# Nanobody variants against small ubiquitin-related modifier

Target, small ubiquitin-related modifier (SUMO): MGDEKKSNETEHINLKVLGQDNAVVQFKIKKHTPLRKLMGAYCERAGLSMQVVRFRFDGTPINETDTPTSLGMEEGDTIEVYQQQTGGYC

Starting nanobody, numbered sequentially rather than by an antibody scheme: EVQLQASGGGLVQAGGSLRLSCAASRSILNVLLAGWYRQAPGKQRELVASIVNYDIEIYPDSVKGRFAISRDNAENTVYLQMNSLKPEDTAVYYCNTRYSDGEEFWGQGTQVTVSS

Every structure and outcome here reflects how a prediction model sees the interface, and none comes from a bench measurement.

## Asparagine 53 to aspartate

The binder's Asn53, in CDR2, has no steady target contact. With aspartate here, predicted binding rises. Asp53 forms a salt bridge with the target's helical Lys37, and this charge pairing likely outweighs a lost hydrogen bond from framework Tyr37 to target Arg45. The variant becomes the running best.

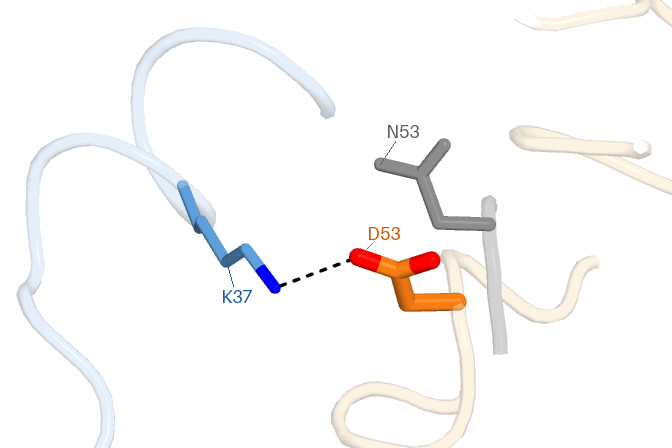
Asparagine 53 to aspartate beside Lys37, with the old side chain gray, the new one orange and the target blue. The close-ups each come from a single predicted structure, whose polar contacts are dashed; only those that persist from model to model count as bonds in the text.

## Isoleucine 56 to threonine, isoleucine 58 to lysine

In CDR2, Ile56 packs against target Phe27, Ile29, Thr33, Lys37 and Leu38, between strand and helix, while Ile58 rests on Phe27. The binder with both mutations is a far weaker predicted hit than the running best. The model cannot place it reliably, plausibly because polar groups suit this greasy patch poorly.

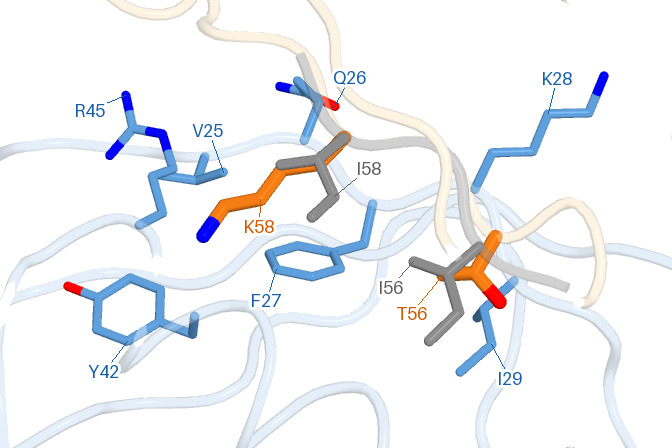
Isoleucine 56 to threonine and isoleucine 58 to lysine, overlaid on the earlier pose near target Phe27, Ile29 and Arg45.

## Isoleucine 56 to lysine

This mutation changes only Ile56, which nestles among target Phe27, Ile29 and Leu38. By the model's reckoning, the variant is a much weaker binder than the running best. No dependable complex emerges. Burying a positive charge among hydrocarbon side chains, beside target Lys37, is probably too costly.

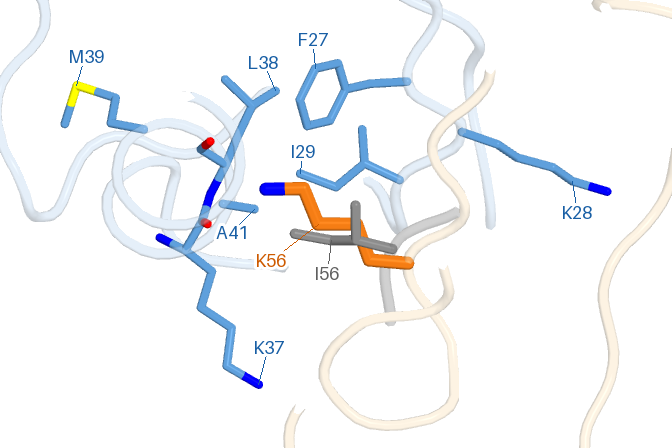
Isoleucine 56 to lysine, overlaid on the earlier pose near target Phe27, Ile29, Lys37 and Leu38.

## Leucine 33 to histidine, glutamate 57 to lysine, tyrosine 59 to leucine

Leu33 in CDR1 grazes target Glu44. In CDR2, Glu57 packs on target Lys28 and hydrogen-bonds to it backbone to backbone, and Tyr59 pairs backbones with target Gln26. The variant's predicted grip is far looser than before. Its placement is uncertain. Lys57 might repel target Lys28, but any of the mutations could be responsible.

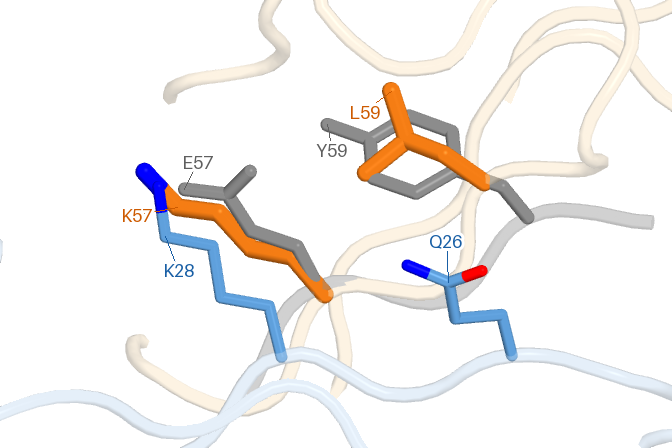
Glutamate 57 to lysine and tyrosine 59 to leucine, with target Gln26 and Lys28.

## Isoleucine 58 to glycine

The binder's Ile58 lies against target Phe27. With glycine here, binding drops sharply, per the model. No convincing pose remains. Glycine removes the side chain covering the aromatic ring and may also loosen the stretch of CDR2 that pairs with the target strand.

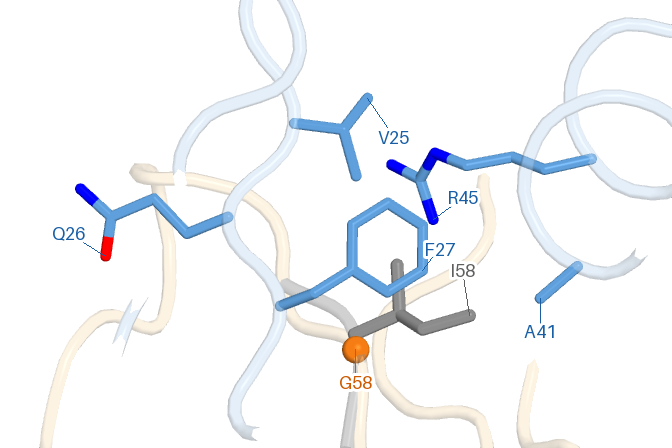
Isoleucine 58 to glycine, with target Val25, Phe27 and Arg45.

## Isoleucine 58 to tyrosine, arginine 98 to lysine

Ile58 touches target Phe27, and Arg98 in CDR3 forms a salt bridge with the target's helical Glu44. The binder with these mutations is predicted to be a comparable hit to the running best. Tyr58 packs on target Val25, Phe27 and Arg45 and hydrogen-bonds to Arg45. However, Lys98 finds no steady partner, and Tyr59 loses its backbone bond to target Gln26. Gains and losses may cancel, and neither mutation is kept.

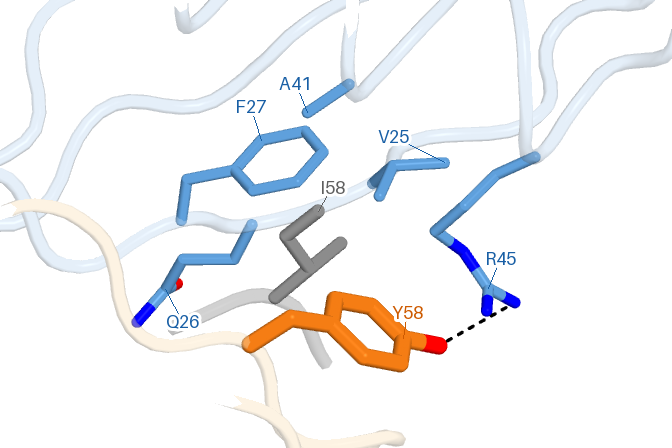
Isoleucine 58 to tyrosine, with target Val25, Phe27 and Arg45.

## Isoleucine 58 to tyrosine, tyrosine 59 to histidine, arginine 98 to asparagine

The original residues contact target Phe27, the Gln26 backbone and Glu44, respectively. The model rates this variant a far weaker binder than the running best. It has no trustworthy pose. Since Tyr58 is accommodated in the previous variant, suspicion falls on His59, the uncharged Asn98 or the combination.

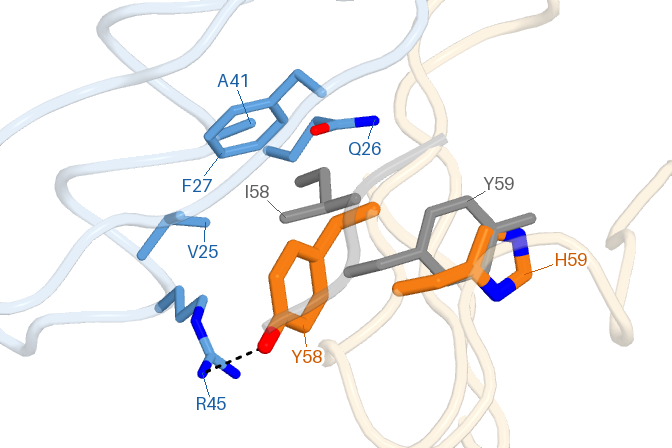
Isoleucine 58 to tyrosine and tyrosine 59 to histidine, with target Gln26, Phe27 and Arg45.

## Leucine 33 to glycine, isoleucine 58 to proline

Leu33 only brushes target Glu44, whereas Ile58 packs on Phe27. The variant's modelled grip is much looser than before. The binding geometry is unresolved. Proline restricts the backbone and could distort the neighboring strand pairing, though Gly33 may contribute too.

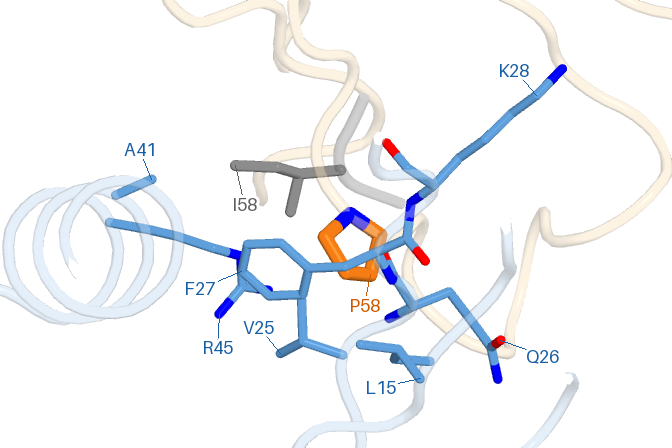
Isoleucine 58 to proline, overlaid on the earlier pose near target Gln26, Phe27 and Lys28.

## Isoleucine 56 to leucine, isoleucine 58 to valine

Both isoleucines touch target Phe27, with Ile56 also reaching Ile29, Thr33, Lys37 and Leu38. With this pair of mutations, computed binding rises. Leu56 keeps those contacts except Thr33, and Val58 still meets Phe27. A better hydrophobic fit is plausible, but the contacts show no clear gain and neither mutation is isolated. Both enter the running best.

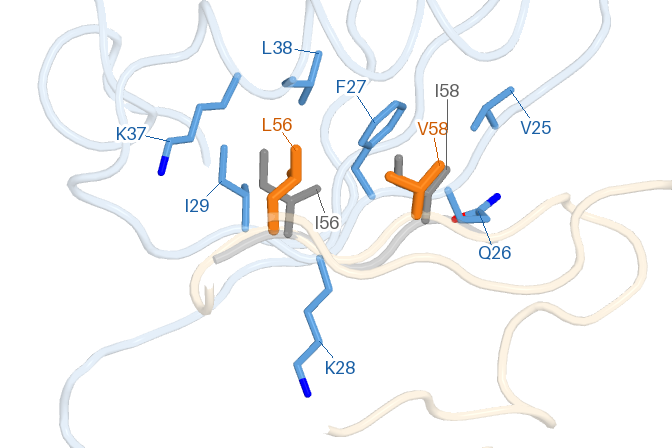
Isoleucine 56 to leucine and isoleucine 58 to valine, with target Phe27, Ile29, Lys37 and Leu38.

## Asparagine 30 to glycine, leucine 33 to threonine, leucine 56 to isoleucine

In CDR1, Asn30 has no steady partner and Leu33 skims target Glu44. Leu56 packs on target Phe27, Ile29, Lys37 and Leu38. The binder with these mutations is a weaker predicted hit than the running best. Each new residue mirrors its predecessor's contacts, but binder Asp55 loses its packing on target Lys30 and its hydrogen bond to target Thr33. That may explain the decline, without identifying which mutation causes it.

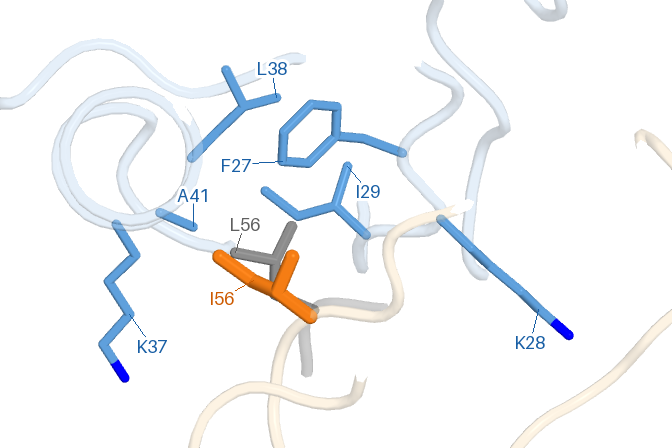
Leucine 56 to isoleucine, with target Phe27, Ile29, Lys37 and Leu38.

## Arginine 98 to glutamate

The binder's Arg98 pairs with target Glu44. By the model's reckoning, the glutamate variant is a weaker binder than the running best. Glu98 sits close to Glu44, so an attraction likely gives way to repulsion.

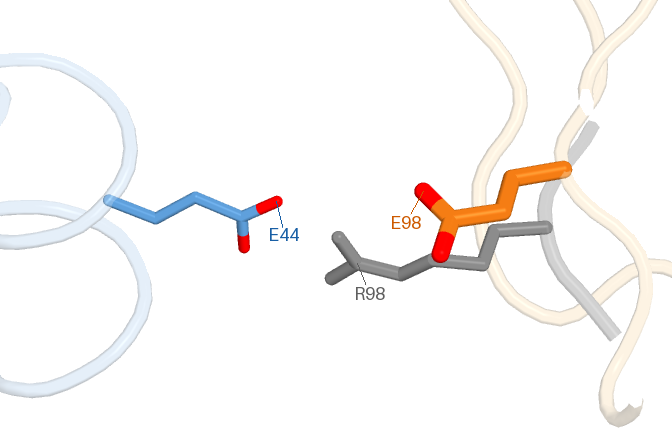
Arginine 98 to glutamate, with target Glu44.

## Tyrosine 54 to asparagine, valine 58 to threonine, tyrosine 59 to leucine

In CDR2, Tyr54 lightly touches target His12 and Lys30, Val58 packs on Phe27, and Tyr59 bonds to the Gln26 backbone. The variant's expected grip is far looser than before. The model settles on no reliable arrangement. Thr58 would bring a hydroxyl to a hydrophobic contact, but its effect cannot be separated from the loss of the tyrosines.

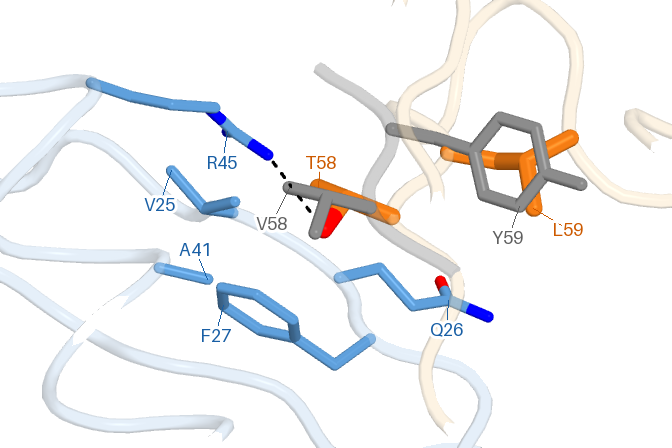
Valine 58 to threonine and tyrosine 59 to leucine, with target Gln26 and Phe27.

## Arginine 98 to valine

Arg98 supplies the salt bridge to target Glu44. With valine in its place, predicted binding drops steeply. Val98 makes no lasting target contact, and framework Lys64 now lies near the like-charged target Lys16. Losing the bridge probably matters, though the contacts do not fully explain why valine fares worse than glutamate.

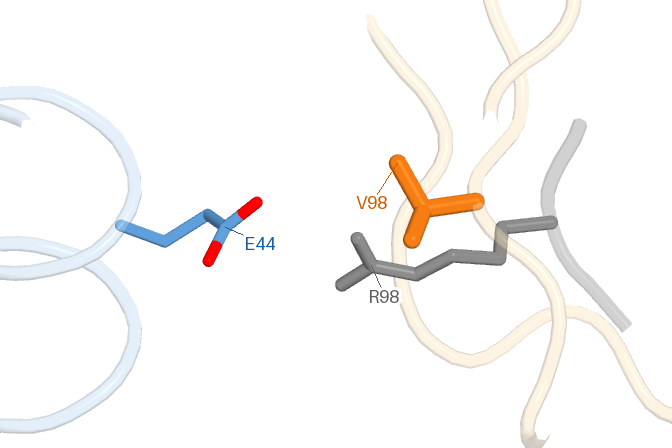
Arginine 98 to valine, with target Glu44.

## Asparagine 30 to aspartate, leucine 33 to valine, tyrosine 99 to tryptophan

Asn30 in CDR1 and Tyr99 in CDR3 have no steady target contacts, and Leu33 just reaches target Glu44. The binder with these mutations is a stronger predicted hit than the running best. None of the new residues touches the target consistently, but binder Val52 now packs on target Lys37. The benefit may be indirect, through loop positioning, and no single mutation can be credited. All are carried forward in the new running best.

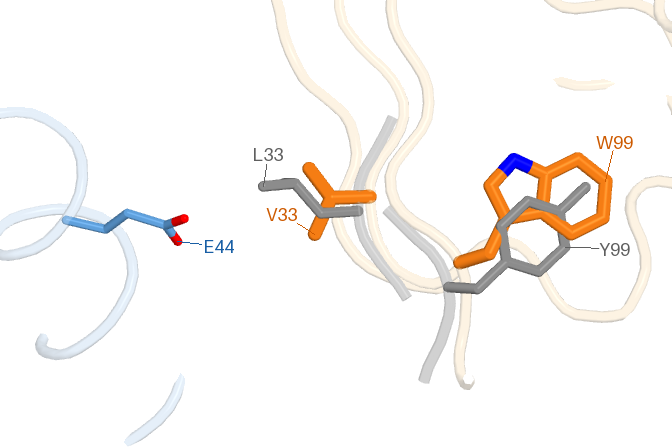
Leucine 33 to valine and tyrosine 99 to tryptophan, with target Glu44.

## Aspartate 55 to glutamate, leucine 56 to tyrosine, valine 58 to leucine

Asp55 in CDR2 packs on target Lys30, Thr33 and Lys37, pairing backbones with the first, hydrogen-bonding to the second and forming a salt bridge with the third. Leu56 sits between target strand and helix, and Val58 touches Phe27. In the model's view, this variant binds far more weakly than the running best. No credible pose appears. Every replacement is larger, so crowding is a possible cause.

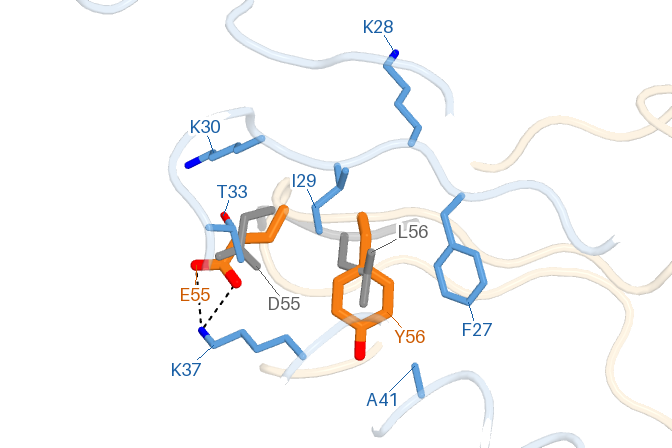
Aspartate 55 to glutamate and leucine 56 to tyrosine, with target Phe27, Lys30, Thr33 and Lys37.

## Tyrosine 54 to lysine, valine 58 to leucine, tyrosine 59 to arginine

Tyr54 grazes target His12 and Lys30, Val58 meets Phe27, and Tyr59 pairs with the Gln26 backbone. The variant's computed grip is much looser than before. Lys54 keeps the glancing contacts, and Leu58 packs on target Val25, Phe27, Ala41 and Arg45. Arg59 retains the backbone bond but approaches the like-charged target Lys28.

Binder Asp55 gains a salt bridge to target Lys30 and loses its hydrogen bond to Thr33, while binder Glu57 and Asp61 stop packing on target Lys28 and Val24. Added positive charge beside a lysine-rich strand may outweigh the wider packing.

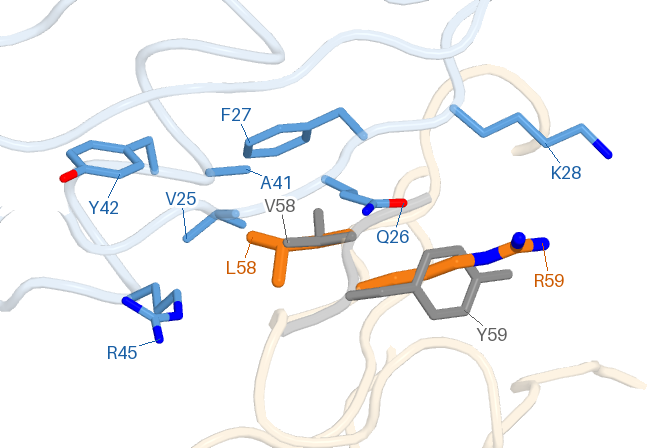
Valine 58 to leucine and tyrosine 59 to arginine, with target Gln26, Phe27, Lys28 and Arg45.

## Aspartate 55 to glycine, valine 58 to isoleucine, tyrosine 59 to phenylalanine

Asp55 engages target Lys30, Thr33 and Lys37, while Val58 and Tyr59 contact Phe27 and Gln26, respectively. With these mutations, modelled binding falls sharply. The complex is poorly defined. Earlier designs accommodate Ile58, so the likelier causes are the missing carboxylate at 55 or the missing hydroxyl at 59.

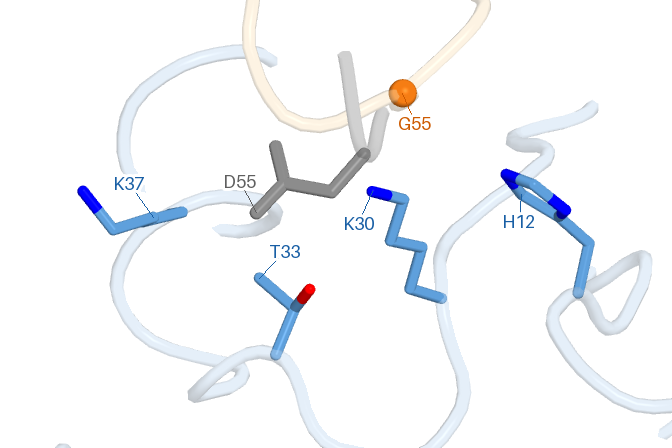
Aspartate 55 to glycine, with target Lys30, Thr33 and Lys37.

## Tyrosine 59 to leucine

The binder's Tyr59 hydrogen-bonds to target Gln26 through its backbone. With leucine here, the binder is a far weaker predicted hit than the running best. It cannot be placed with confidence. Leucine has the same backbone groups, so the contact alone does not explain this; tyrosine may help hold CDR2 in shape. This mutation could also account for the earlier losses in variants containing Leu59.

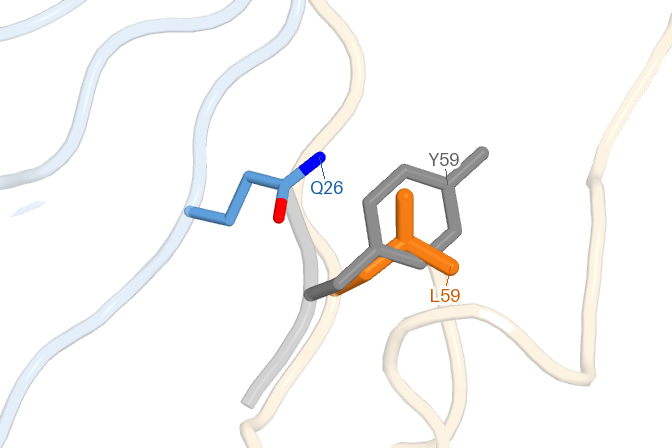
Tyrosine 59 to leucine, with target Gln26.

## The overall best design

The best design carries asparagine 30 to aspartate, leucine 33 to valine, asparagine 53 to aspartate, isoleucine 56 to leucine, isoleucine 58 to valine and tyrosine 99 to tryptophan. It is predicted to bind far better than the start, with a confidently modelled interface.

Final sequence: EVQLQASGGGLVQAGGSLRLSCAASRSILDVLVAGWYRQAPGKQRELVASIVDYDLEVYPDSVKGRFAISRDNAENTVYLQMNSLKPEDTAVYYCNTRWSDGEEFWGQGTQVTVSS

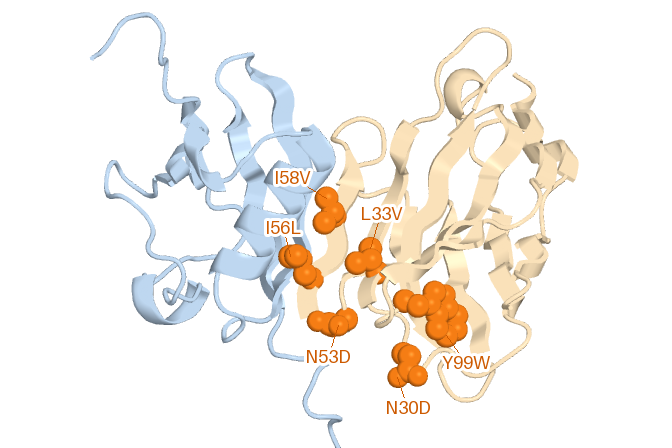
The final complex, with the target pale blue, the binder pale orange and side chains that differ from the start as orange spheres.

## What this target wants from a binder

The predictions favor a CDR2 that runs along the target strand, with binder Asp55, Glu57 and Tyr59 pairing backbones with target Lys30, Lys28 and Gln26. Framework Asp61 and Lys64 add contacts at the Gln26 end. Tyrosine is the safest choice at 59, since every variant replacing it scores far worse, although only leucine is tested alone.

The hydrophobic patch around target Phe27, Ile29 and Leu38 favors leucine or isoleucine at binder position 56 and valine or isoleucine at 58, with leucine and valine the best pair tried. On the helix, the predictions favor aspartates at binder positions 53 and 55 facing target Lys37, and arginine at 98 facing Glu44.

The model's clearest warnings are against lysine at 56, glycine at 58, leucine at 59, and glutamate or valine at 98. Combined mutations suggest, less firmly, avoiding proline or small polar residues at 58, replacement of Asp55, and added positive charge beside the target's lysines.